# Designing a minibinder for a family 4 glycosyltransferase

The target is a glycosyltransferase family 4 protein from a Chloroflexota bacterium, possibly a single domain of it: MPDKAMLGQVGRLAARKPSWTSIPGFDPLEVPPDRQPSPKGGALRLFYVGGMEPPVYDLEPLLRGIEYARSRGLQLELTICCREPEWKRRPATYDRYLGGHVTPVHNRNRQELLELYARHDIAVMPYGTLNAAWAMPVKFPEAIGMGLPVLAGAGTPVAKAVEQQGIGWSVGATDDDFYTVLRGIDAQELERARSAVQRVRPMYSWTERAREITAIADELLVSGNRVPRPA

The starting binder has 76 residues: SEEVEETKNALAFLQDLLKGANMDLAAMQEKLAEYKEYGEDENAKRMEGYIKIQKDLIAIVEKAIAKLQKYLEENQ

Predicted complex (target, then binder):
Amino acid sequence: MPDKAMLGQVGRLAARKPSWTSIPGFDPLEVPPDRQPSPKGGALRLFYVGGMEPPVYDLEPLLRGIEYARSRGLQLELTICCREPEWKRRPATYDRYLGGHVTPVHNRNRQELLELYARHDIAVMPYGTLNAAWAMPVKFPEAIGMGLPVLAGAGTPVAKAVEQQGIGWSVGATDDDFYTVLRGIDAQELERARSAVQRVRPMYSWTERAREITAIADELLVSGNRVPRPA
Amino acid sequence: SEEVEETKNALAFLQDLLKGANMDLAAMQEKLAEYKEYGEDENAKRMEGYIKIQKDLIAIVEKAIAKLQKYLEENQ
């Protein structure tokens, strides 16, 4: 039996929806370093951090798409960040893409990873399999916490969030899909997306989410706090 | 009734909140494993603190859900 005070809070909750139920948050105590701006006239700096081993992780569409877009004249760089043992699990077919514009990096600690975020423009989450979607949701809020807009594989919960909030772009799996999206990302579009990321960051913060839950708990379960409250 | 309908909607809100809170707990546990993998002892300890708090918050939401479910059982 809810008491009368709980029924009042029930009415207020009935009018609300949580803004953050489908994608995890980020740790606000991992403080991002100041962003390092691109050199004038430099490439768009794409950043992947995650697993290498198929079928959970499949970078082939991303790698092929970047090669294709560069052949069409786009100035792009990709950094692939993973731990060295994970790099050894990659398909050998990735190696034909490596060099000049696609660089593997093996961070040794979290601080090095945070510094890598600061040196890039876009975090890339190229979902190639169903299982990769679950590995990528943790990296999505991390990128938002670091201030990076996100290029997400179409048809995923991350891509839906990206589209709804204007914090990046959704991309299909073909080479032409990658080229079309990436050619549309000029300096103005990148800055628009960065600004959108700053606006949404609080809804992805674990401490802001904990504050919301605590406020609800104070209203619903600690009815004694309501009865003896001085004015 | 209006109270029953509002209670159903609030239950749906709390169930969505619980889903998100459990997703965050799983993400914290994955991050803890990552910190341990890197040997980041201070960060791992901090994440264990987050996990403890998150589990307490989940329990509070579950308690609220159970109260609303009992109300609906008794009033439908």

The target site combines hydrophobic helix surfaces (Val10, Leu13, Trp206, Ile213, Leu220) with neighbouring loops and charged residues (Asp27, Glu30, Arg110, Arg209). The binder lies across it with two helices.

All structures and outcomes here are computed predictions, and no binding has been measured. Each candidate changes the incumbent, the best binder so far, and replaces it only by improving on it.

## 1. D16N/D24F/E74N

Binder Asp24 hydrogen-bonds to target Gly25 and Trp206 and pairs with Arg209. Binder Asp16 meets target Pro18, and Glu74 grazes target Met1.

The variant's predicted interaction loses much of its strength against the incumbent. No reliable placement emerges, plausibly because phenylalanine cannot supply Asp24's polar bonds.

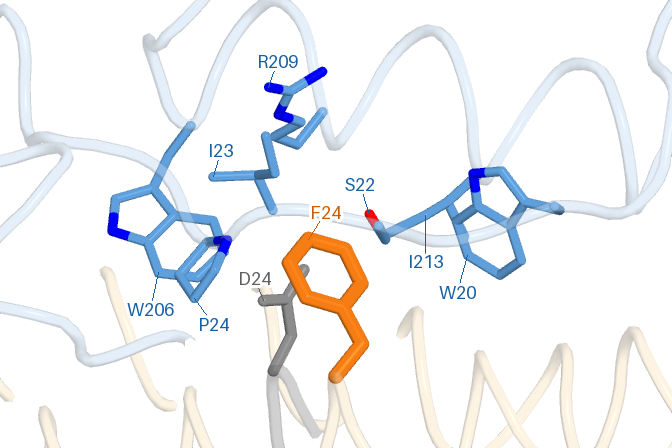
D24F, with the old side chain gray, the new orange, and target residues including Trp206 and Arg209 blue. Only one of the repeated predictions is pictured each time, with dashes for its possible hydrogen bonds; the text counts only contacts that most of the models share.

## 2. L14F/K63L/E74M

Binder Leu14 rests on target Leu13 and Leu220, Lys63 on target Leu221, and Glu74 lightly on target Met1.

These changes greatly weaken predicted binding. Phe14 meets target Val10 and Ile216, Leu63 keeps its partner, and Met74 has none. The binder shifts, perhaps to accommodate the ring.

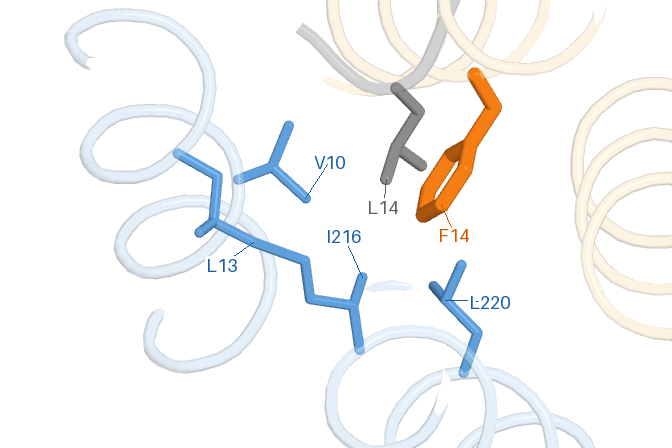
L14F among target Val10, Leu13, Ile216 and Leu220.

## 3. A10F/E30L/R46K

Binder Ala10 touches target Val10, Glu30 brushes target Val138, and Arg46 forms a salt bridge with target Asp27.

Predicted binding is essentially unaffected, and the incumbent stays. In a shifted pose, Phe10 reaches target Met6, Leu7, Val10 and Leu220, while Lys46 lacks the salt bridge. Gains and losses may cancel.

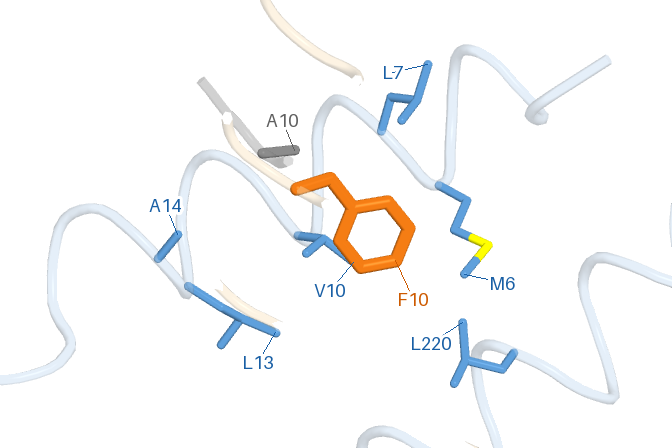
A10F beside target Met6, Leu7, Val10 and Leu220.

## 4. E3L/L17Y/E37K

Binder Leu17 sits against target Trp20 and Ile213, Glu37 pairs with target Arg83, and Glu3 skims target Leu7.

Under these changes, the modelled interface becomes far weaker, with no dependable pose. Tyrosine may crowd a leucine-sized space, and lysine may repel target Arg83.

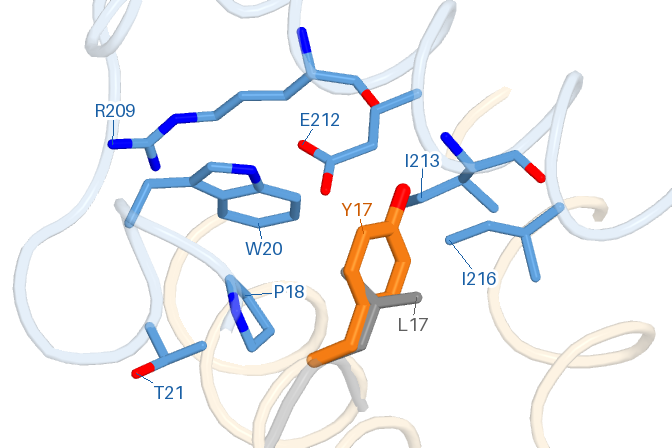
L17Y laid onto the incumbent's pose, near target Trp20 and Ile213.

## 5. N9D/G20W/K31A

Binder Asn9 contacts target Ala14, Gly20 lies near target Trp20 and Thr21, and Lys31 bridges to target Glu30 and Glu142.

With these changes, the complex is expected to be far less stable. The binder moves, its new tryptophan meeting target Thr21 and Pro157, while positions 9 and 31 disengage. Added bulk and lost charge pairing could both contribute.

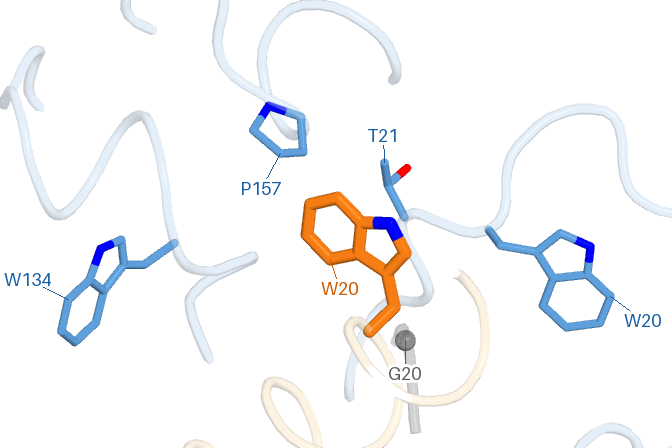
G20W near target Thr21 and Pro157.

## 6. K31A/E40M/A64P

Binder Lys31 pairs with target glutamates, loop residue Glu40 hydrogen-bonds to target Arg110's backbone, and Ala64 grazes target Met6, Leu220 and Leu221.

The computed verdict is strongly detrimental. The pose moves, the salt bridges disappear, and Met40 touches Arg110 without the hydrogen bond. Pro64 meets target Met6 but probably distorts the binder's second helix.

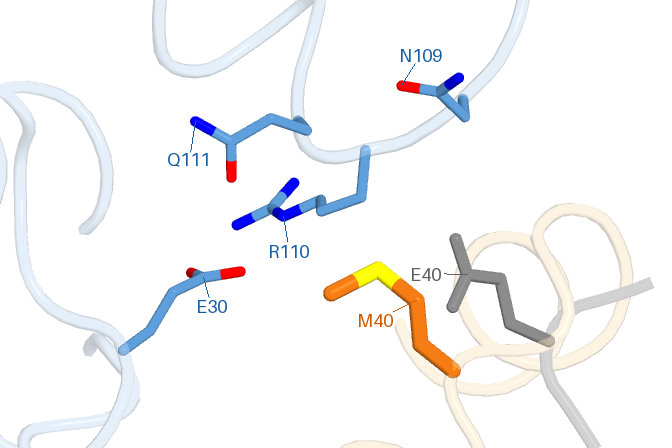
E40M beside target Asn109 and Arg110.

## 7. E6W/D16Y/K31D

Binder Glu6 skims the target helix around Val10, Asp16 touches target Pro18, and Lys31 pairs with target Glu30 and Glu142.

The predicted interaction loses considerable strength, and the binder has no clear placement. Aspartate facing glutamates suggests repulsion, though the two large rings may also interfere.

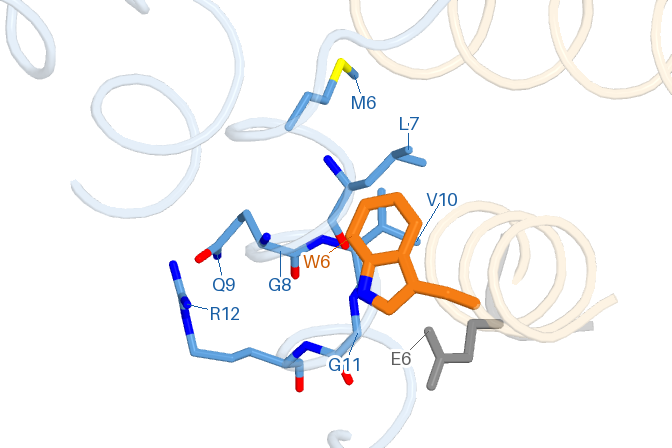
E6W laid onto the incumbent's pose, near target Val10 and Gly11.

## 8. M28I/L57N/L68M

Binder Met28 lies against target Trp206, Leu57 against target Ala210 and Ile213, and Leu68 against target Met6.

These changes strengthen predicted binding, and all three are carried forward. Asn57 contacts target Ile213, Thr214 and Ala217, hydrogen-bonding to the threonine. Ile28 stays on Trp206, while Met68 makes only glancing contact. The new hydrogen bond may help, but its contribution is not isolated.

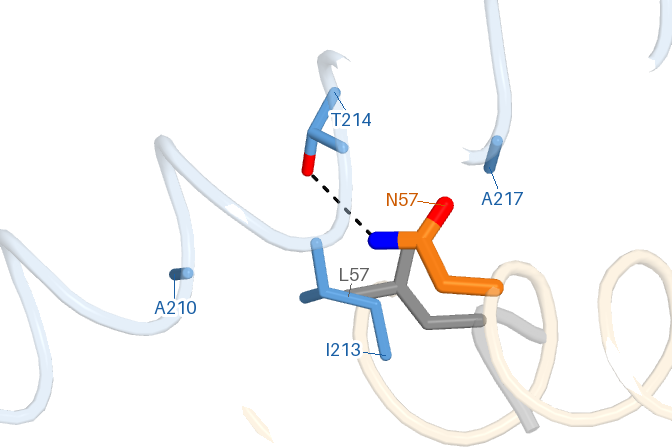
L57N beside target Ile213, Thr214 and Ala217.

## 9. F13W/A27Q/E30R

Binder Phe13 nestles among target Leu13, Arg16, Lys17, Pro18 and Ile216. Binder Ala27 just reaches target Val138 and Trp206, and binder Glu30 rests on that valine.

Predicted binding suffers badly. Trp13 trades target residues 16–18 for Val10 and Ala14, Gln27 meets Val138 and Trp206, and Arg30 disengages. Nearby first-helix contacts vanish, suggesting the indole is too bulky.

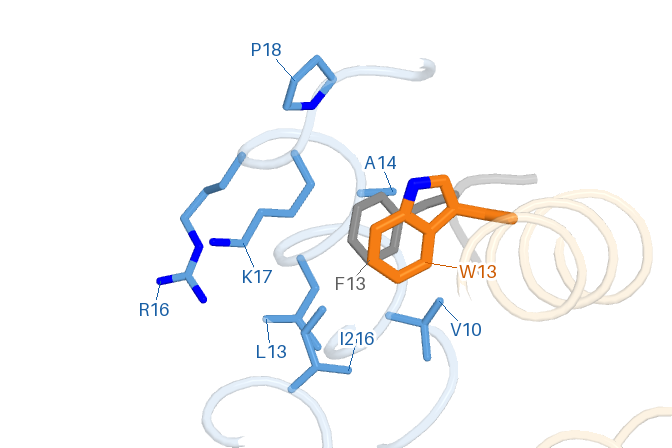
F13W among target Val10, Leu13, Ala14 and Ile216.

## 10. A27R/E34Q/E40Q

Binder Ala27 grazes target Pro24, Val138 and Trp206. Binder Glu34 and Glu40 touch target Arg110, the former through a salt bridge.

Under these changes, the modelled interface becomes stronger, making this the incumbent. Arg27 lies along Val138 and Trp206, and both glutamines largely release Arg110. The binder shifts, bringing Phe13 onto target Val10 and Ala14. Improved packing may outweigh Arg27's proximity to the like-charged Arg110.

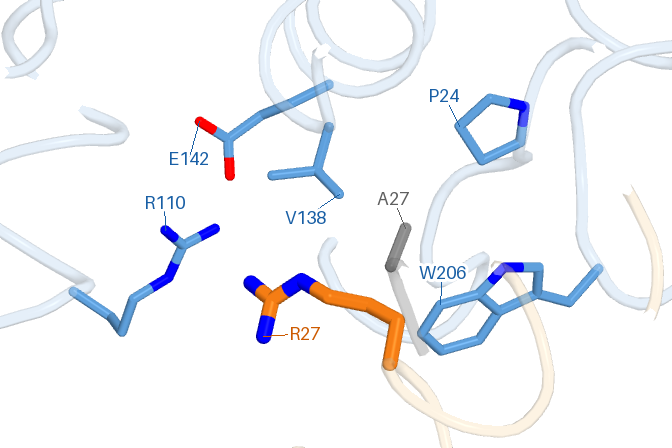
A27R near target Arg110, Val138 and Trp206.

## 11. L14Q/Y50L/I60T

Binder Leu14 and Ile60 both contact target Leu220. Binder Tyr50 covers target Pro28 and Trp206 and hydrogen-bonds to Thr207.

With these changes, the complex is predicted to be less stable. Leu50 retains only Trp206, Gln14 hardly engages, and Thr60 loses Leu220. Reduced hydrophobic packing and the missing hydroxyl are likely costs.

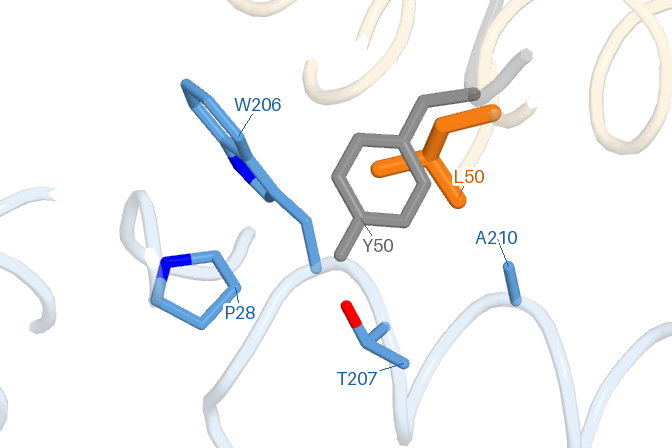
Y50L beside target Pro28, Trp206 and Thr207.

## 12. F13T/R46Y/Y71L

Binder Phe13 contacts target Val10, Leu13, Ala14 and Ile216. Binder Arg46 meets target Leu29, and Tyr71 covers target Met1 and Pro2.

The computed verdict is detrimental. Thr13 keeps only Val10, Tyr46 stays on Leu29, and Leu71 merely brushes Met1. The smaller side chains at 13 and 71 probably leave hydrophobic surface uncovered.

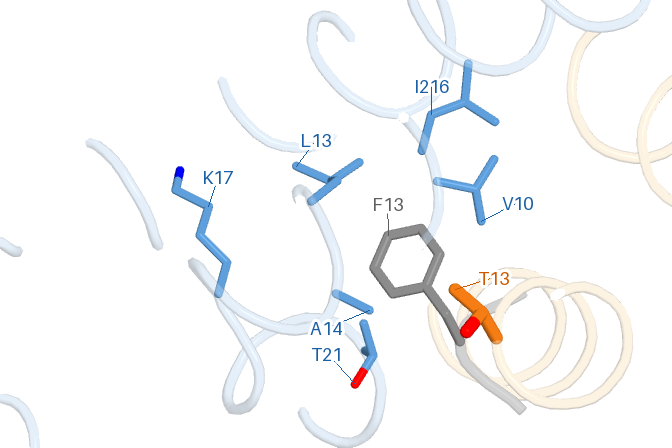
F13T among target Val10, Leu13, Ala14 and Ile216.

## 13. A21L/Q54V/N57L

Binder Ala21 and Gln54 lightly touch target Ile213, while Asn57 hydrogen-bonds to target Thr214.

The predicted interaction loses a great deal of strength, leaving no trustworthy pose. Leucine cannot make that hydrogen bond, but the starting binder docks with Leu57, so crowding at position 21 may also matter.

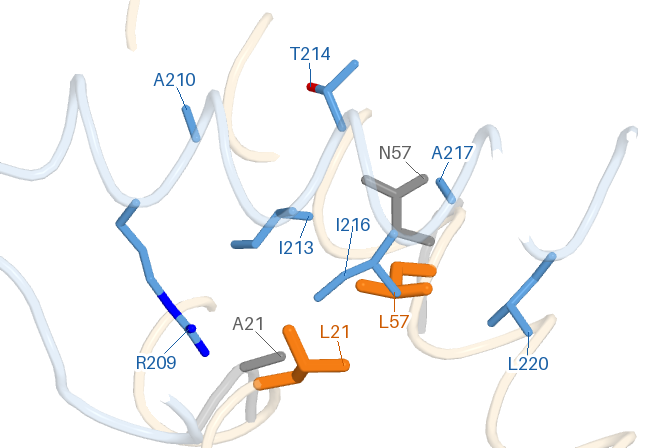
N57L and A21L near target Arg209, Ile213 and Thr214.

## 14. A10L/K19A/I60L

Binder Ala10 meets target Val10, Lys19 skims target Ser22 and Ala135, and Ile60 spans target Ala217, Leu220 and Leu221.

These changes sharply weaken predicted binding. Leu10 adds target Leu7, but Leu60 keeps only Ala217, and binder Met47 leaves target Trp206. Since an earlier candidate tolerates phenylalanine at 10, altered shape at 60 seems a likelier cause.

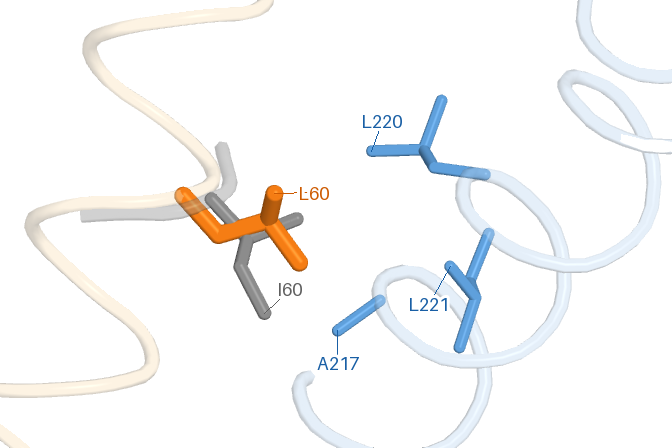
I60L against target Ala217, Leu220 and Leu221.

## 15. L14V/D24E/I28F

Binder Leu14 touches target Leu220, Asp24 bonds to target Gly25, Trp206 and Arg209, and Ile28 adjoins the same tryptophan.

Predicted binding suffers severely, and the binder's position becomes uncertain. Glutamate preserves the charge but may overreach, while phenylalanine may crowd Trp206.

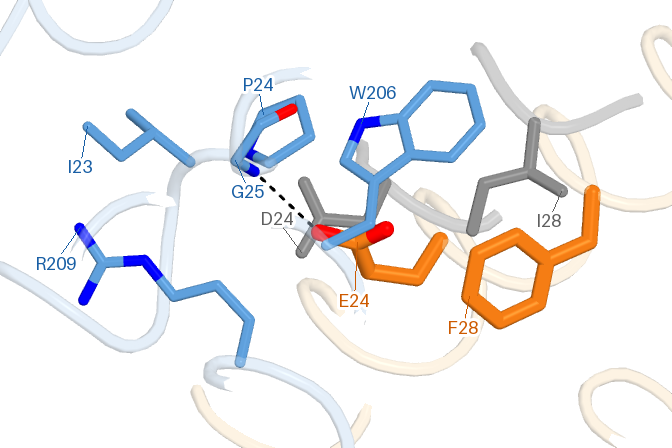
D24E and I28F around target Gly25, Trp206 and Arg209.

## 16. G20T/K31N/I60V

Binder Gly20 lies close to target Thr21, Lys31 now pairs with target Asp27 and Glu30, and Ile60 covers target Ala217, Leu220 and Leu221.

Under these changes, the modelled interface becomes much weaker. Thr20 hydrogen-bonds to Thr21's backbone and Val60 keeps the same partners, but Asn31 forms no salt bridges, a plausible source of the loss.

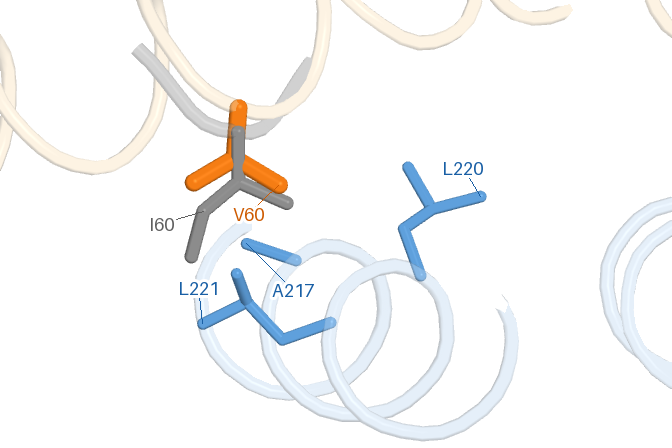
I60V against target Ala217, Leu220 and Leu221.

## 17. F13Y/K19R/I53R

Binder Phe13 occupies the patch around target Leu13. Binder Lys19 and Ile53 graze target Ser22 and Thr214, respectively.

With these changes, the complex is expected to be much less stable. Tyr13 exchanges target Leu13 for Lys17, and both arginines remain peripheral. Burying a hydroxyl may be costly, but the contacts do not fully explain so large a drop.

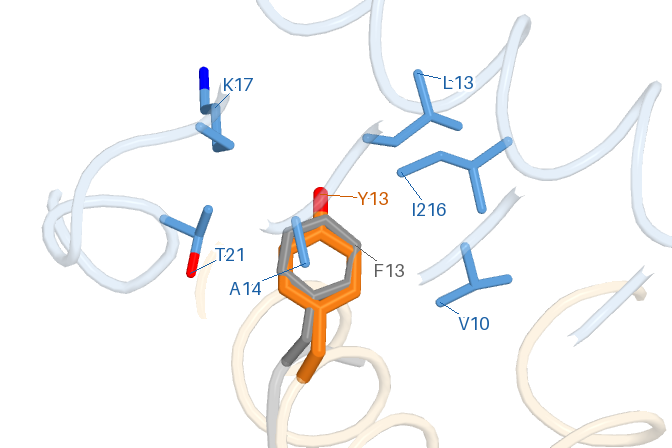
F13Y among target Val10, Leu13, Lys17 and Ile216.

## 18. G20D/I53K/N57L

Binder Gly20 skims target Thr21, Ser22 and Arg209. Binder Ile53 brushes target Thr214, the hydrogen-bond partner of Asn57.

The computed verdict is strongly detrimental, with no reliable docking. Losing that bond and putting a charge near the target loop may both contribute.

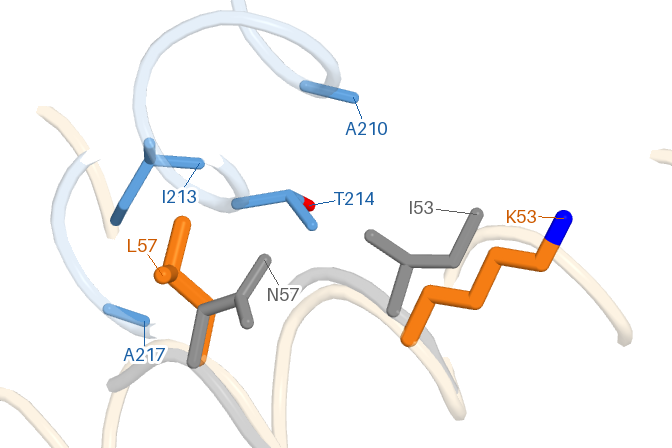
N57L and I53K laid onto the incumbent's pose, near target Ile213 and Thr214.

## The final design and what the target favors

Candidate 10 is best overall, carrying A27R/M28I/E34Q/E40Q/L57N/L68M: SEEVEETKNALAFLQDLLKGANMDLARIQEKLAQYKEYGQDENAKRMEGYIKIQKDNIAIVEKAIAKMQKYLEENQ

Its interface is confidently modelled, and its predicted binding is far better than the starting binder's.

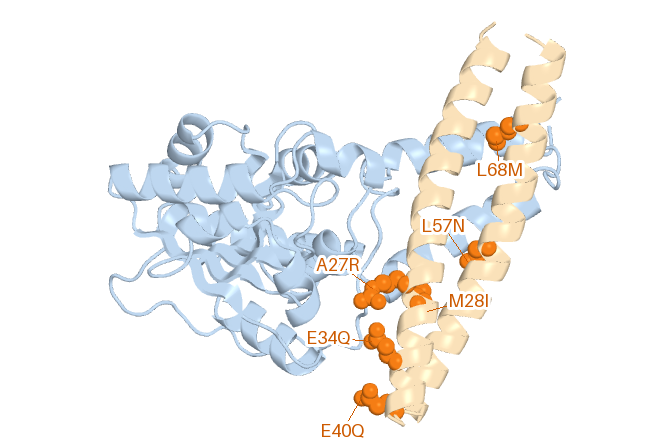
The final complex, with the target pale blue, the binder pale orange and changed side chains as orange spheres.

Because every candidate combines changes, preferences at single positions are inferences. Around target Trp206, the predictions favor a short acid at binder position 24, bonding to target Gly25, Trp206 and Arg209, with packing from binder Arg27, Ile28, Met47 and Tyr50. They also favor a positive side chain at 31 facing target Asp27 and Glu30, and hydrogen bonds from binder Tyr50 and Asn57 to target Thr207 and Thr214.

Along the hydrophobic helices, the predictions favor closely fitting nonpolar binder residues: phenylalanine at 13, leucines at 14 and 17, and isoleucine at 60. Salt bridges to target Arg110 appear dispensable. The predictions argue against resizing those nonpolar residues or making them polar, enlarging Gly20, replacing Asp24 or Lys31, and placing proline within the second helix.